Client: One phenylalanine stands out on this target, sitting on a helix beside a second phenylalanine and a glutamate. The target is a thiamine biosynthesis protein from Eustigmatophyceae, a group of algae, and the sequence may be only one domain of it.

Target sequence: MKKKIYTNSGTWILINGEVYITNYTINLDQLFEFFNINKSLLITEYNQVILKPLLCSKTFLGSFDRIEFVTIVGGG

Starting nanobody: DVQLQESGGGLVQAGGSLRLSCAASGSLSSQYEMGWWRQAPGKEREFVARIYGGVLIYLADSVKGRFTISIDSAENTLALQMNRLKPEDTAVYYCFASDGNDYWGQGTQVTVSS

Predicted starting complex, target first:
Amino acid sequence: MKKKIYTNSGTWILINGEVYITNYTINLDQLFEFFNINKSLLITEYNQVILKPLLCSKTFLGSFDRIEFVTIVGGG
Amino acid sequence: DVQLQESGGGLVQAGGSLRLSCAASGSLSSQYEMGWWRQAPGKEREFVARIYGGVLIYLADSVKGRFTISIDSAENTLALQMNRLKPEDTAVYYCFASDGNDYWGQGTQVTVSS
């Protein structure tokens, strides 16, 4: 009998310093959708590089990617 | 509306495993957040695990490495696999789903003996 086990084989992603796990390929636009985020109101850092909003649909998340959502109200 | 029904609770020795299931009356794939919460006697209800959009998982620190959350869309159930159980995991476990409105199950008791 084969046992289906959800193991540690998923992709680990850091979002605002917290670890999230997925077994699926997702992009940044899907992340905004999951969290109900208006990407035009935030600065998005992808692996410490500020990412233009136009690139989010083509930026796919991989193992240990670090995403930071930074509000524009904070100093610069 | 969605109705949620938990099953799989019970008494288990420390170090053991349990698998909780949550059956739903509506499609679970249409919920953008699902998860498990728990409440021990005399304590506030606390977060255990959640899954966003059926794909993105977040776990409470106290259960990382021990608990796994999953959705079986063929059976329309949410599952919580609990391994290496500790007496501190003793609680009523509640299934949770949200599509903008919050839906809760009635809870299932998990008791972990030392």

How does the nanobody meet that phenylalanine?

Consultant: It is the target's F34, flanked by E33 and F35. Nearby, a target strand offers E18, Y20, I21 and T22. The nanobody reaches both with CDR2, numbering simply along the chain. Its Y52 packs on F34 and F35, V55 on F34 and Y24, and L56 on Y20 and both phenylalanines. I57 pairs backbone to backbone with I21, and Y58 hydrogen-bonds to E18. Nobody has measured binding here: the structures and the outcomes alike come from a structure prediction model.

Client: Start with G to R at position 53, in CDR2. What does that glycine do?

Consultant: G53 makes only slight contact with the target's F34, and arginine adds a long, charged side chain there. This design ranks far lower than the starting nanobody, which remains the baseline. The model finds no placement it trusts, so there are no new contacts to read. One possible reason is that the bulk is hard to fit where glycine had been.

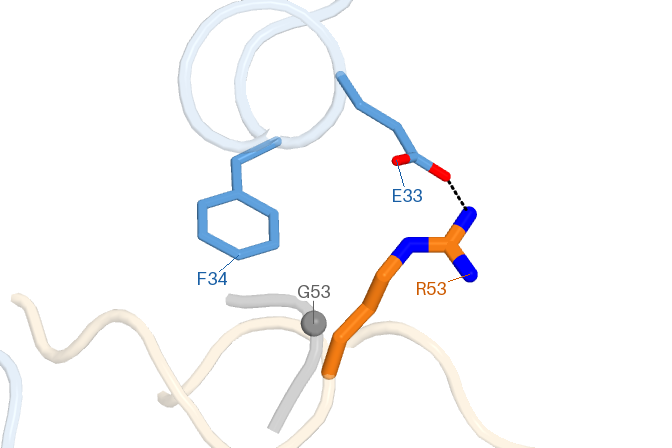
G to R at position 53, with the old residue in gray, the new side chain in orange and the target's E33 and F34 in blue. Dashes in these pictures mark polar contacts in a single prediction; some don't hold up in repeat predictions, and the text doesn't count them.

Client: Next, Y to Q at position 32, in CDR1.

Consultant: Y32 has no lasting contact with the target, so an aromatic ring is being traded for a smaller polar side chain. The design is predicted to be a stronger binder, and it becomes the baseline. Q32 now just reaches the target's N36. Two polar side chains suit each other, but so light a contact explains the gain only in part.

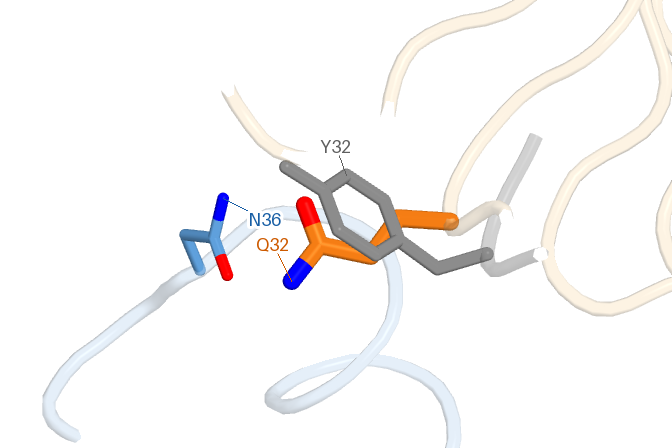
Y to Q at position 32, near the target's N36.

Client: What about two CDR2 substitutions together, Y to D at position 52 and V to S at position 55?

Consultant: In the baseline, Y52 packs on the target's Y20, F34 and F35. V55 packs on K4, Y24 and F34, and its backbone hydrogen-bonds to T22. With both replaced, the design is expected to be a much weaker binder, so the baseline stands. Neither new residue has a reliable position. Both substitutions put small polar groups where greasy ones had packed, which probably hurts, though the pair can't be separated.

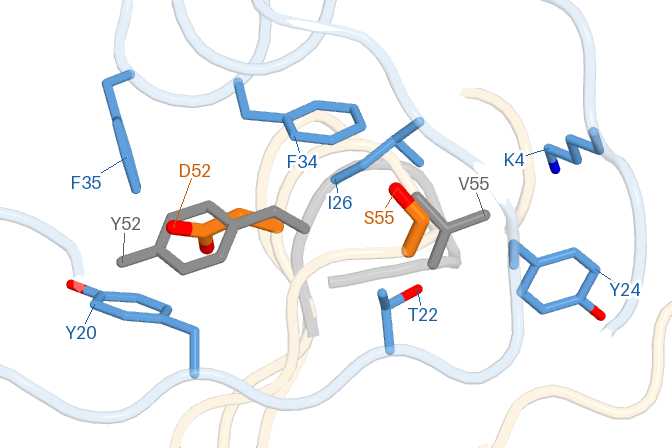
Y to D at position 52 and V to S at position 55, laid onto the earlier design's pose, with the target's K4, Y20, T22, Y24, I26, F34 and F35.

Client: Then take position 52 alone and keep it greasy: Y to L.

Consultant: That removes the ring that lies against the target's Y20, F34 and F35 but keeps a hydrophobic side chain. The design ranks far below the baseline, which is kept. The predicted complex is too uncertain to show what L52 touches. The likely inference is that hydrophobicity alone doesn't replace an aromatic ring among aromatic neighbors.

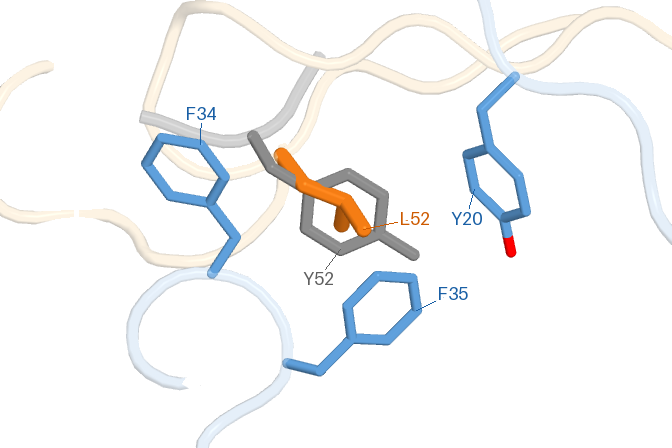
Y to L at position 52, facing the target's Y20, F34 and F35.

Client: And Y to E at the same position?

Consultant: Here the same three aromatic contacts are at stake, and the newcomer carries a negative charge. Again the prediction is a much weaker binder, and the substitution is dropped. E52 gets no dependable placement. A charge facing Y20, F34 and F35 has little to offset the cost of leaving water, a plausible reason for the fall.

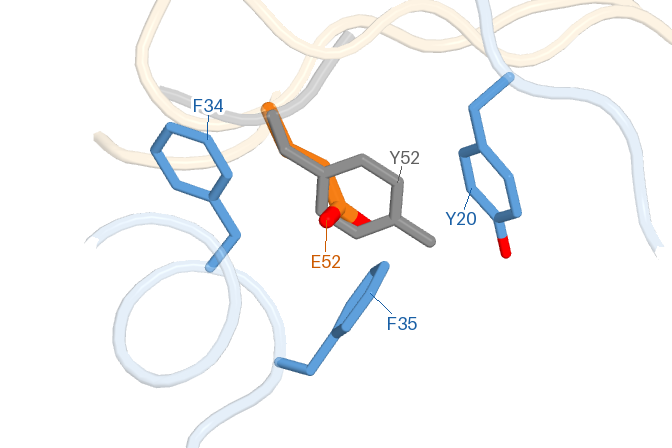
Y to E at position 52, laid onto the earlier design's pose, with the target's Y20, F34 and F35.

Client: Methionine is long and flexible. Does Y to M at position 52 cover the same ground?

Consultant: It would have to cover the target's Y20, F34 and F35, as Y52 does. By the model's ranking it falls far short, and the baseline is unchanged. Where M52 would sit is unclear. Like leucine, it is greasy without being aromatic, and that may be what is missing.

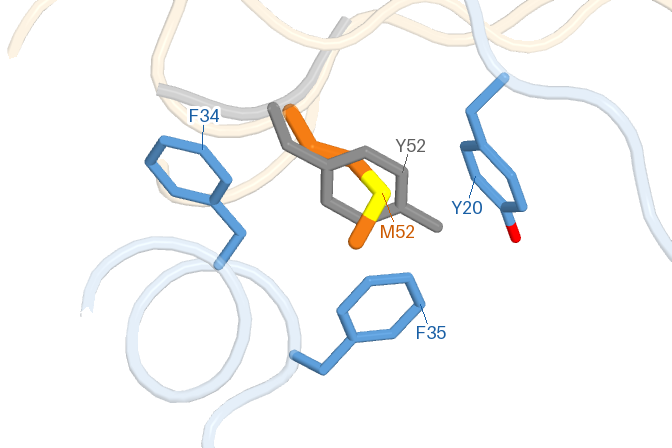
Y to M at position 52, beside the target's Y20, F34 and F35.

Client: Move along CDR2 to L to W at position 56.

Consultant: L56 packs on the target's Y20 and F34, and tryptophan would offer a much larger surface. The design is nevertheless predicted to bind far more weakly, so L56 stays. No trustworthy arrangement emerges for W56. Size is the simplest suspect: a side chain this large may not fit where leucine does.

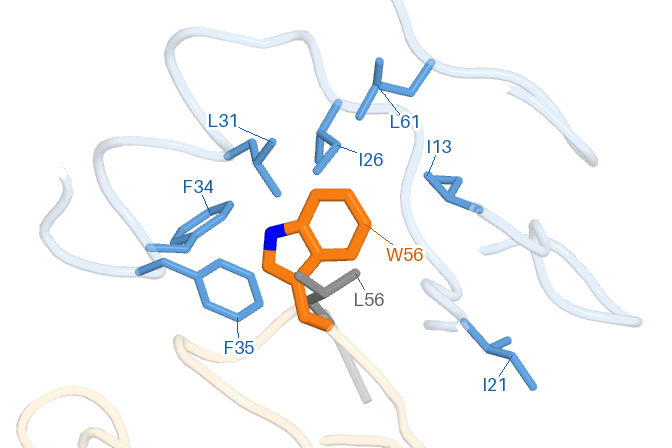
L to W at position 56, among the target's I13, I21, I26, L31, F34, F35 and L61.

Client: Back to CDR1, with Q to R at position 32.

Consultant: Q32 makes only its light contact with the target's N36, so there is little to lose. This design ranks higher, and R32 joins the baseline. Oddly, the arginine shows no lasting contact with the target, so the contacts don't explain the improvement.

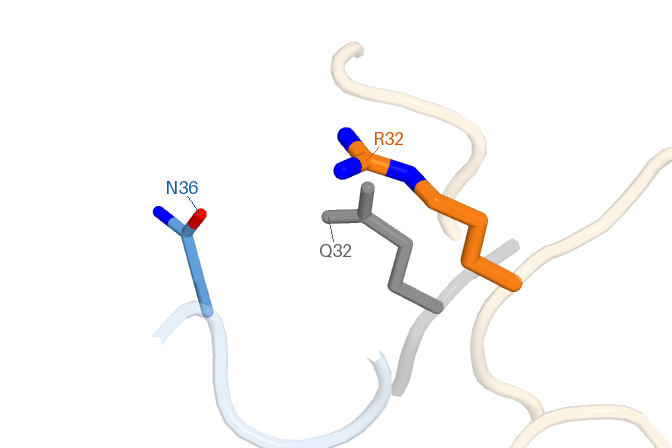
Q to R at position 32, near the target's N36.

Client: Now a pair in CDR2: Y to A at position 52 and Y to N at position 58.

Consultant: Y52 packs on the target's F34 and F35, while Y58 hydrogen-bonds to E18 and packs on E18 and Y20. Losing both rings makes for a much weaker predicted binder, and the baseline carries on without them. A52 keeps only F35. N58 still packs on Y20 and its side chain hydrogen-bonds to the backbone of V19. The whole pose shifts: L56 gains T22 and I26, but I57 no longer packs on I21. The lost aromatic surface is a likely cause, though the two substitutions can't be told apart.

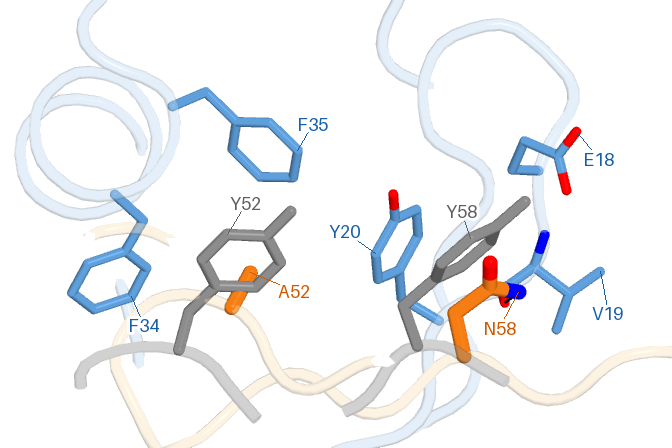
Y to A at position 52 and Y to N at position 58, with the target's E18, V19, Y20, F34 and F35.

Client: If rings help, what about V to Y at position 55 with I to Y at position 57?

Consultant: V55 packs on the target's Y24 and F34, with its backbone hydrogen-bonded to T22. I57 packs on I21 and pairs with it backbone to backbone. The double substitution ranks far lower and goes no further. Neither tyrosine is placed with confidence. Two much bulkier side chains may crowd this close stretch, but which one does the harm is unknown.

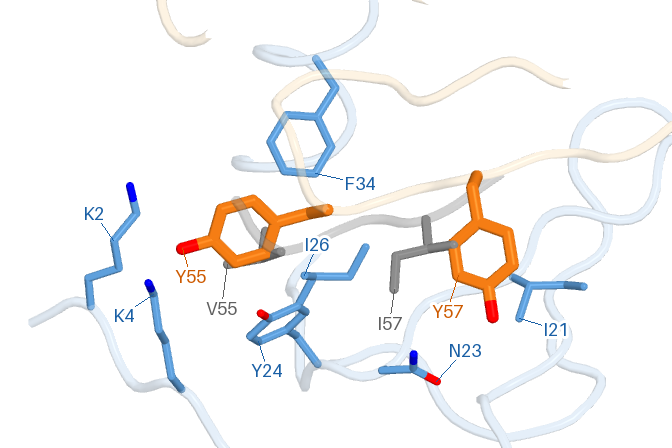
V to Y at position 55 and I to Y at position 57, with the target's K2, K4, I21, N23, Y24, I26 and F34.

Client: Try a ring at position 53 instead, G to F.

Consultant: G53 only grazes the target's F34, so a phenylalanine could in principle add to the aromatic cluster. The model expects a far weaker binder, and glycine stays in the baseline. F53 has no settled position. As with the arginine tried here earlier, added bulk is a reasonable suspect.

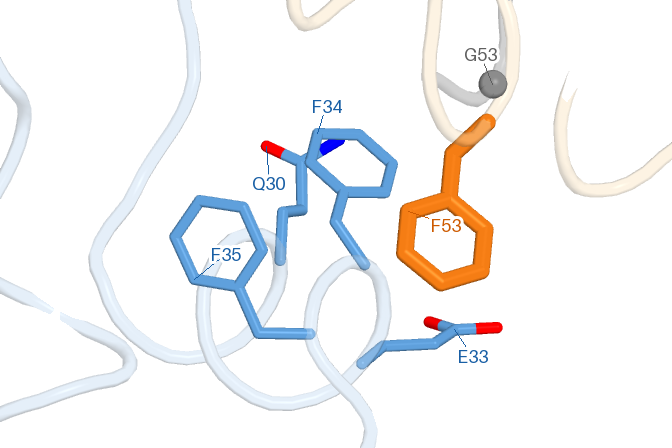
G to F at position 53, laid onto the earlier design's pose, with the target's Q30, E33, F34 and F35.

Client: Next, G to P at position 54 together with I to E at position 57.

Consultant: G54 makes a slight contact with the target's Y24, and I57 holds I21 through packing and a backbone pair. This design drops far down the ranking, leaving the baseline as it was. The model commits to no position for P54 or E57. Proline stiffens a loop and glutamate puts a charge against an isoleucine; either could be to blame.

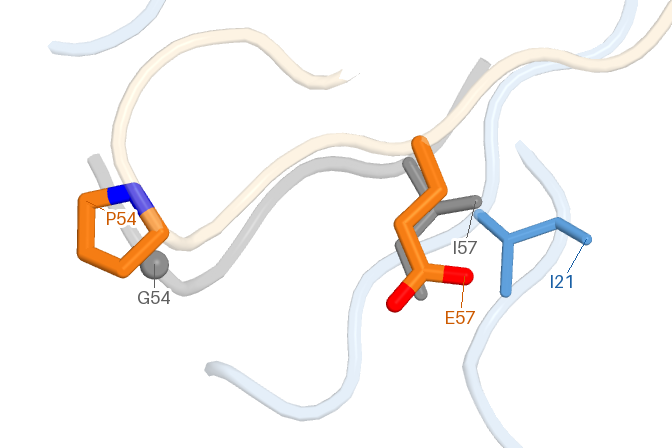
G to P at position 54 and I to E at position 57, with the target's I21.

Client: And G to R at position 53 with V to A at position 55?

Consultant: That joins the slight contact of G53 with the target's F34 to the fuller role of V55, which packs on Y24 and F34 and hydrogen-bonds to T22 through its backbone. The prediction is a much weaker binder, and neither substitution is kept. The contacts of R53 and A55 can't be read. Alanine offers less surface than valine, which may contribute, but the arginine may too.

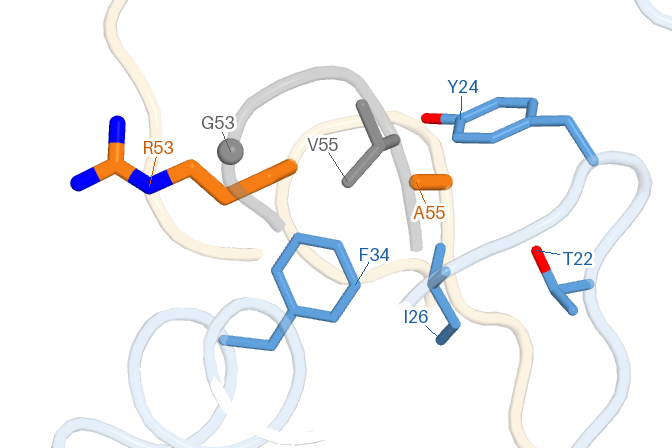
G to R at position 53 and V to A at position 55, with the target's T22, Y24, I26 and F34.

Client: Pair G to R at position 53 with Y to H at position 58 instead.

Consultant: Y58 hydrogen-bonds to the target's E18 and packs on E18 and Y20; G53 still does little beyond grazing F34. This design is expected to be a stronger binder, and both substitutions enter the baseline. R53 forms a salt bridge with E33 and packs on F34. H58 keeps Y20 but gives up E18. R32 now hydrogen-bonds to the backbone of F34. Opposite charges meeting at E33 are a likely help, though the share owed to H58 is unknown.

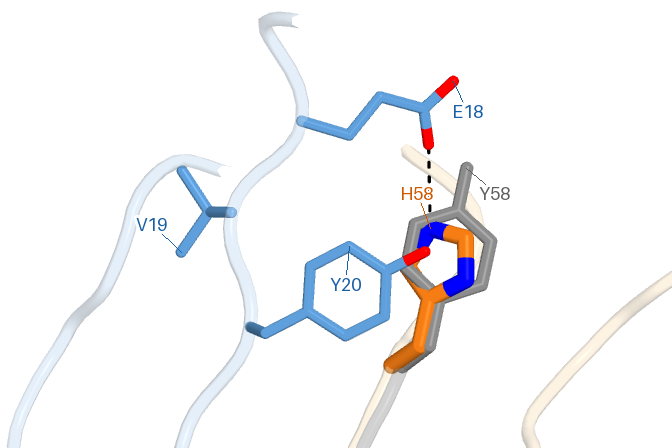
Y to H at position 58, from the design that also carries R53, with the target's E18, V19 and Y20.

Client: With R32 now engaged, what does R to F at position 32 do?

Consultant: It removes a side chain that hydrogen-bonds to the backbone of the target's F34 and packs on F34 and N36. The design ranks far lower, so R32 remains. F32 finds no lasting contact, and a new one between I57 and Y6 doesn't make up for it. Phenylalanine can't form the lost hydrogen bond, which probably matters.

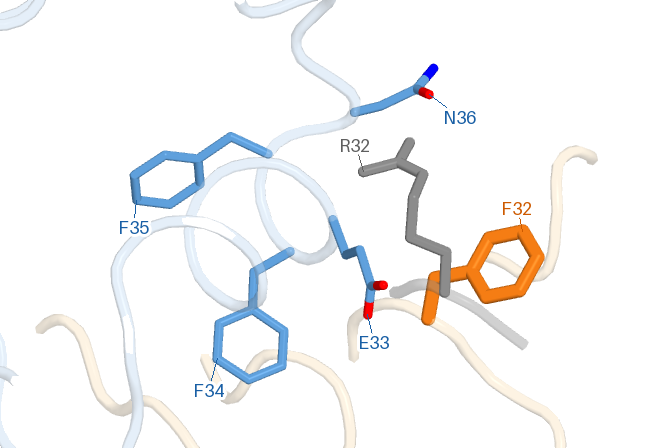
R to F at position 32, with the target's E33, F34, F35 and N36.

Client: And R to I at position 53?

Consultant: R53 pairs with the target's E33 and packs on F34, whereas isoleucine could only do the packing. A far weaker binder is predicted, and the baseline holds. I53 does still pack on F34, but the salt bridge is gone. R32 also shifts its hydrogen bond to the backbone of E33 and stops packing on F34. The loss of charge pairing is the likeliest reason.

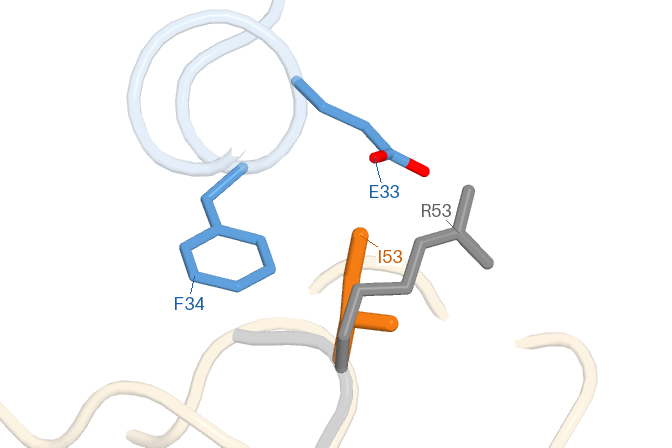
R to I at position 53, with the target's E33 and F34.

Client: Next, R to Q at position 32 with G to S at position 100, in CDR3.

Consultant: R32 has its hydrogen bond to the backbone of F34 and its packing on F34 and N36, while G100 has no steady contact with the target. The design ranks lower, by a plain rather than a large margin, and isn't adopted. Q32 hydrogen-bonds to the backbone of both E33 and F34 and packs on F34, but loses N36; S100 touches nothing steadily. Glutamine's shorter reach and lack of charge may count against it, though S100 can't be ruled out.

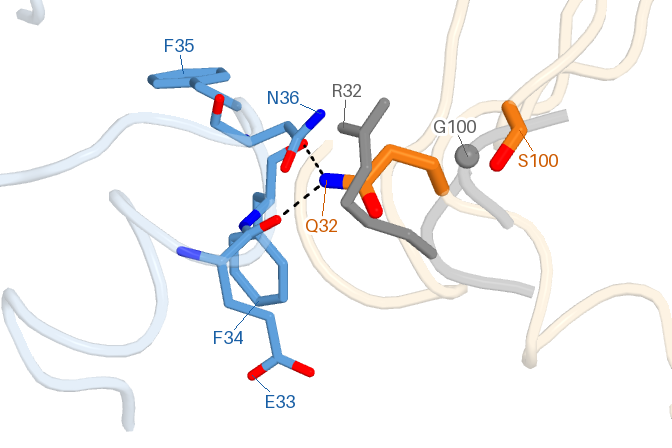
R to Q at position 32 and G to S at position 100, with the target's E33, F34, F35 and N36.

Client: Does Y to M at position 52 fare differently now that the neighbors have changed?

Consultant: Y52 packs on the target's F34 and F35 in this baseline. The substitution is again predicted to weaken binding greatly, and tyrosine is retained. This time the contacts are visible: M52 packs on F35 alone. R32 loses its hydrogen bond and packing at F34, and R53 loses its salt bridge with E33, while R50 gains a hydrogen bond to Y20. The ring seems to support its neighbors as well as its own contacts.

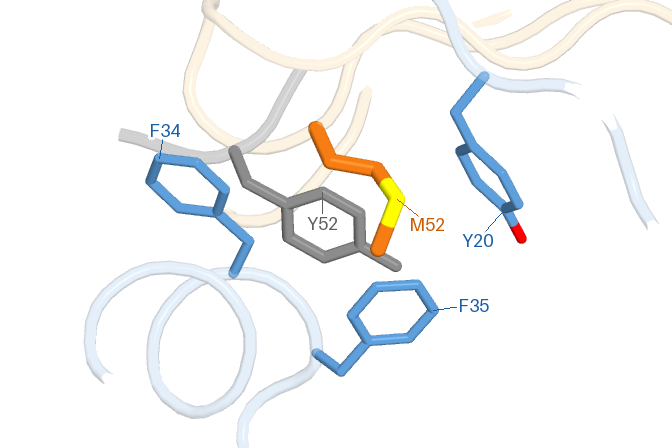
Y to M at position 52 in the later baseline, with the target's Y20, F34 and F35.

Client: And Q to M at position 31, in CDR1?

Consultant: Q31 has no steady contact with the target. The design ranks level with the baseline, so the substitution isn't carried forward. M31 makes no steady contact either, which fits the lack of change.

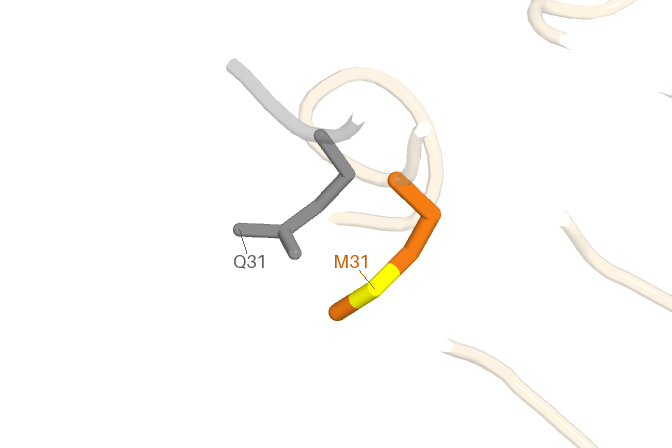
Q to M at position 31, with no target residue close enough to be drawn.

Client: Which design comes out on top?

Consultant: The one that brought in R53 and H58 on top of R32. It differs from the starting nanobody at those three positions and ranks far higher in the predictions.

Best design: DVQLQESGGGLVQAGGSLRLSCAASGSLSSQREMGWWRQAPGKEREFVARIYRGVLIHLADSVKGRFTISIDSAENTLALQMNRLKPEDTAVYYCFASDGNDYWGQGTQVTVSS

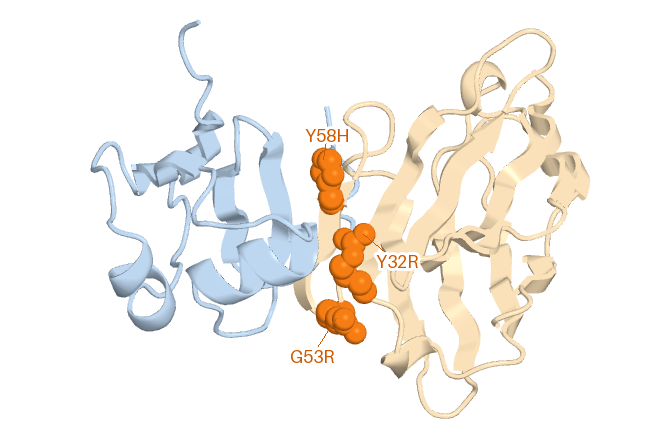
The whole complex, with the target in pale blue, the nanobody in pale orange and the side chains that differ from the start as orange spheres.

Client: So what does this target want from a binder?

Consultant: The predictions favor a CDR2 that lays greasy side chains against F34 and its neighbors, with positive charge beside E33. Position 52 gives the clearest lesson: keep tyrosine. Leucine, methionine and glutamate each rank far lower on their own, and aspartate and alanine do so in pairs.

Position 32 favors a polar side chain that can reach the helix backbone, with arginine ahead of glutamine and both ahead of an aromatic ring.

Position 53 depends on its surroundings. Arginine ranks far lower without H58, yet with R32 and H58 in place it pairs with E33, and isoleucine can't stand in for it. Phenylalanine fails in place of the original glycine.

At position 56, leucine is favored over bulky tryptophan. V55 and I57 are best left as medium-sized greasy residues whose backbones bond to T22 and I21, though their replacements were only tried in pairs. Histidine at position 58 keeps the contact with Y20, but its own merit is untested.

What to avoid, then, is a non-aromatic residue at position 52, extra bulk at position 56, and polar, charged or oversized replacements at positions 55 and 57, with less certainty about those last two.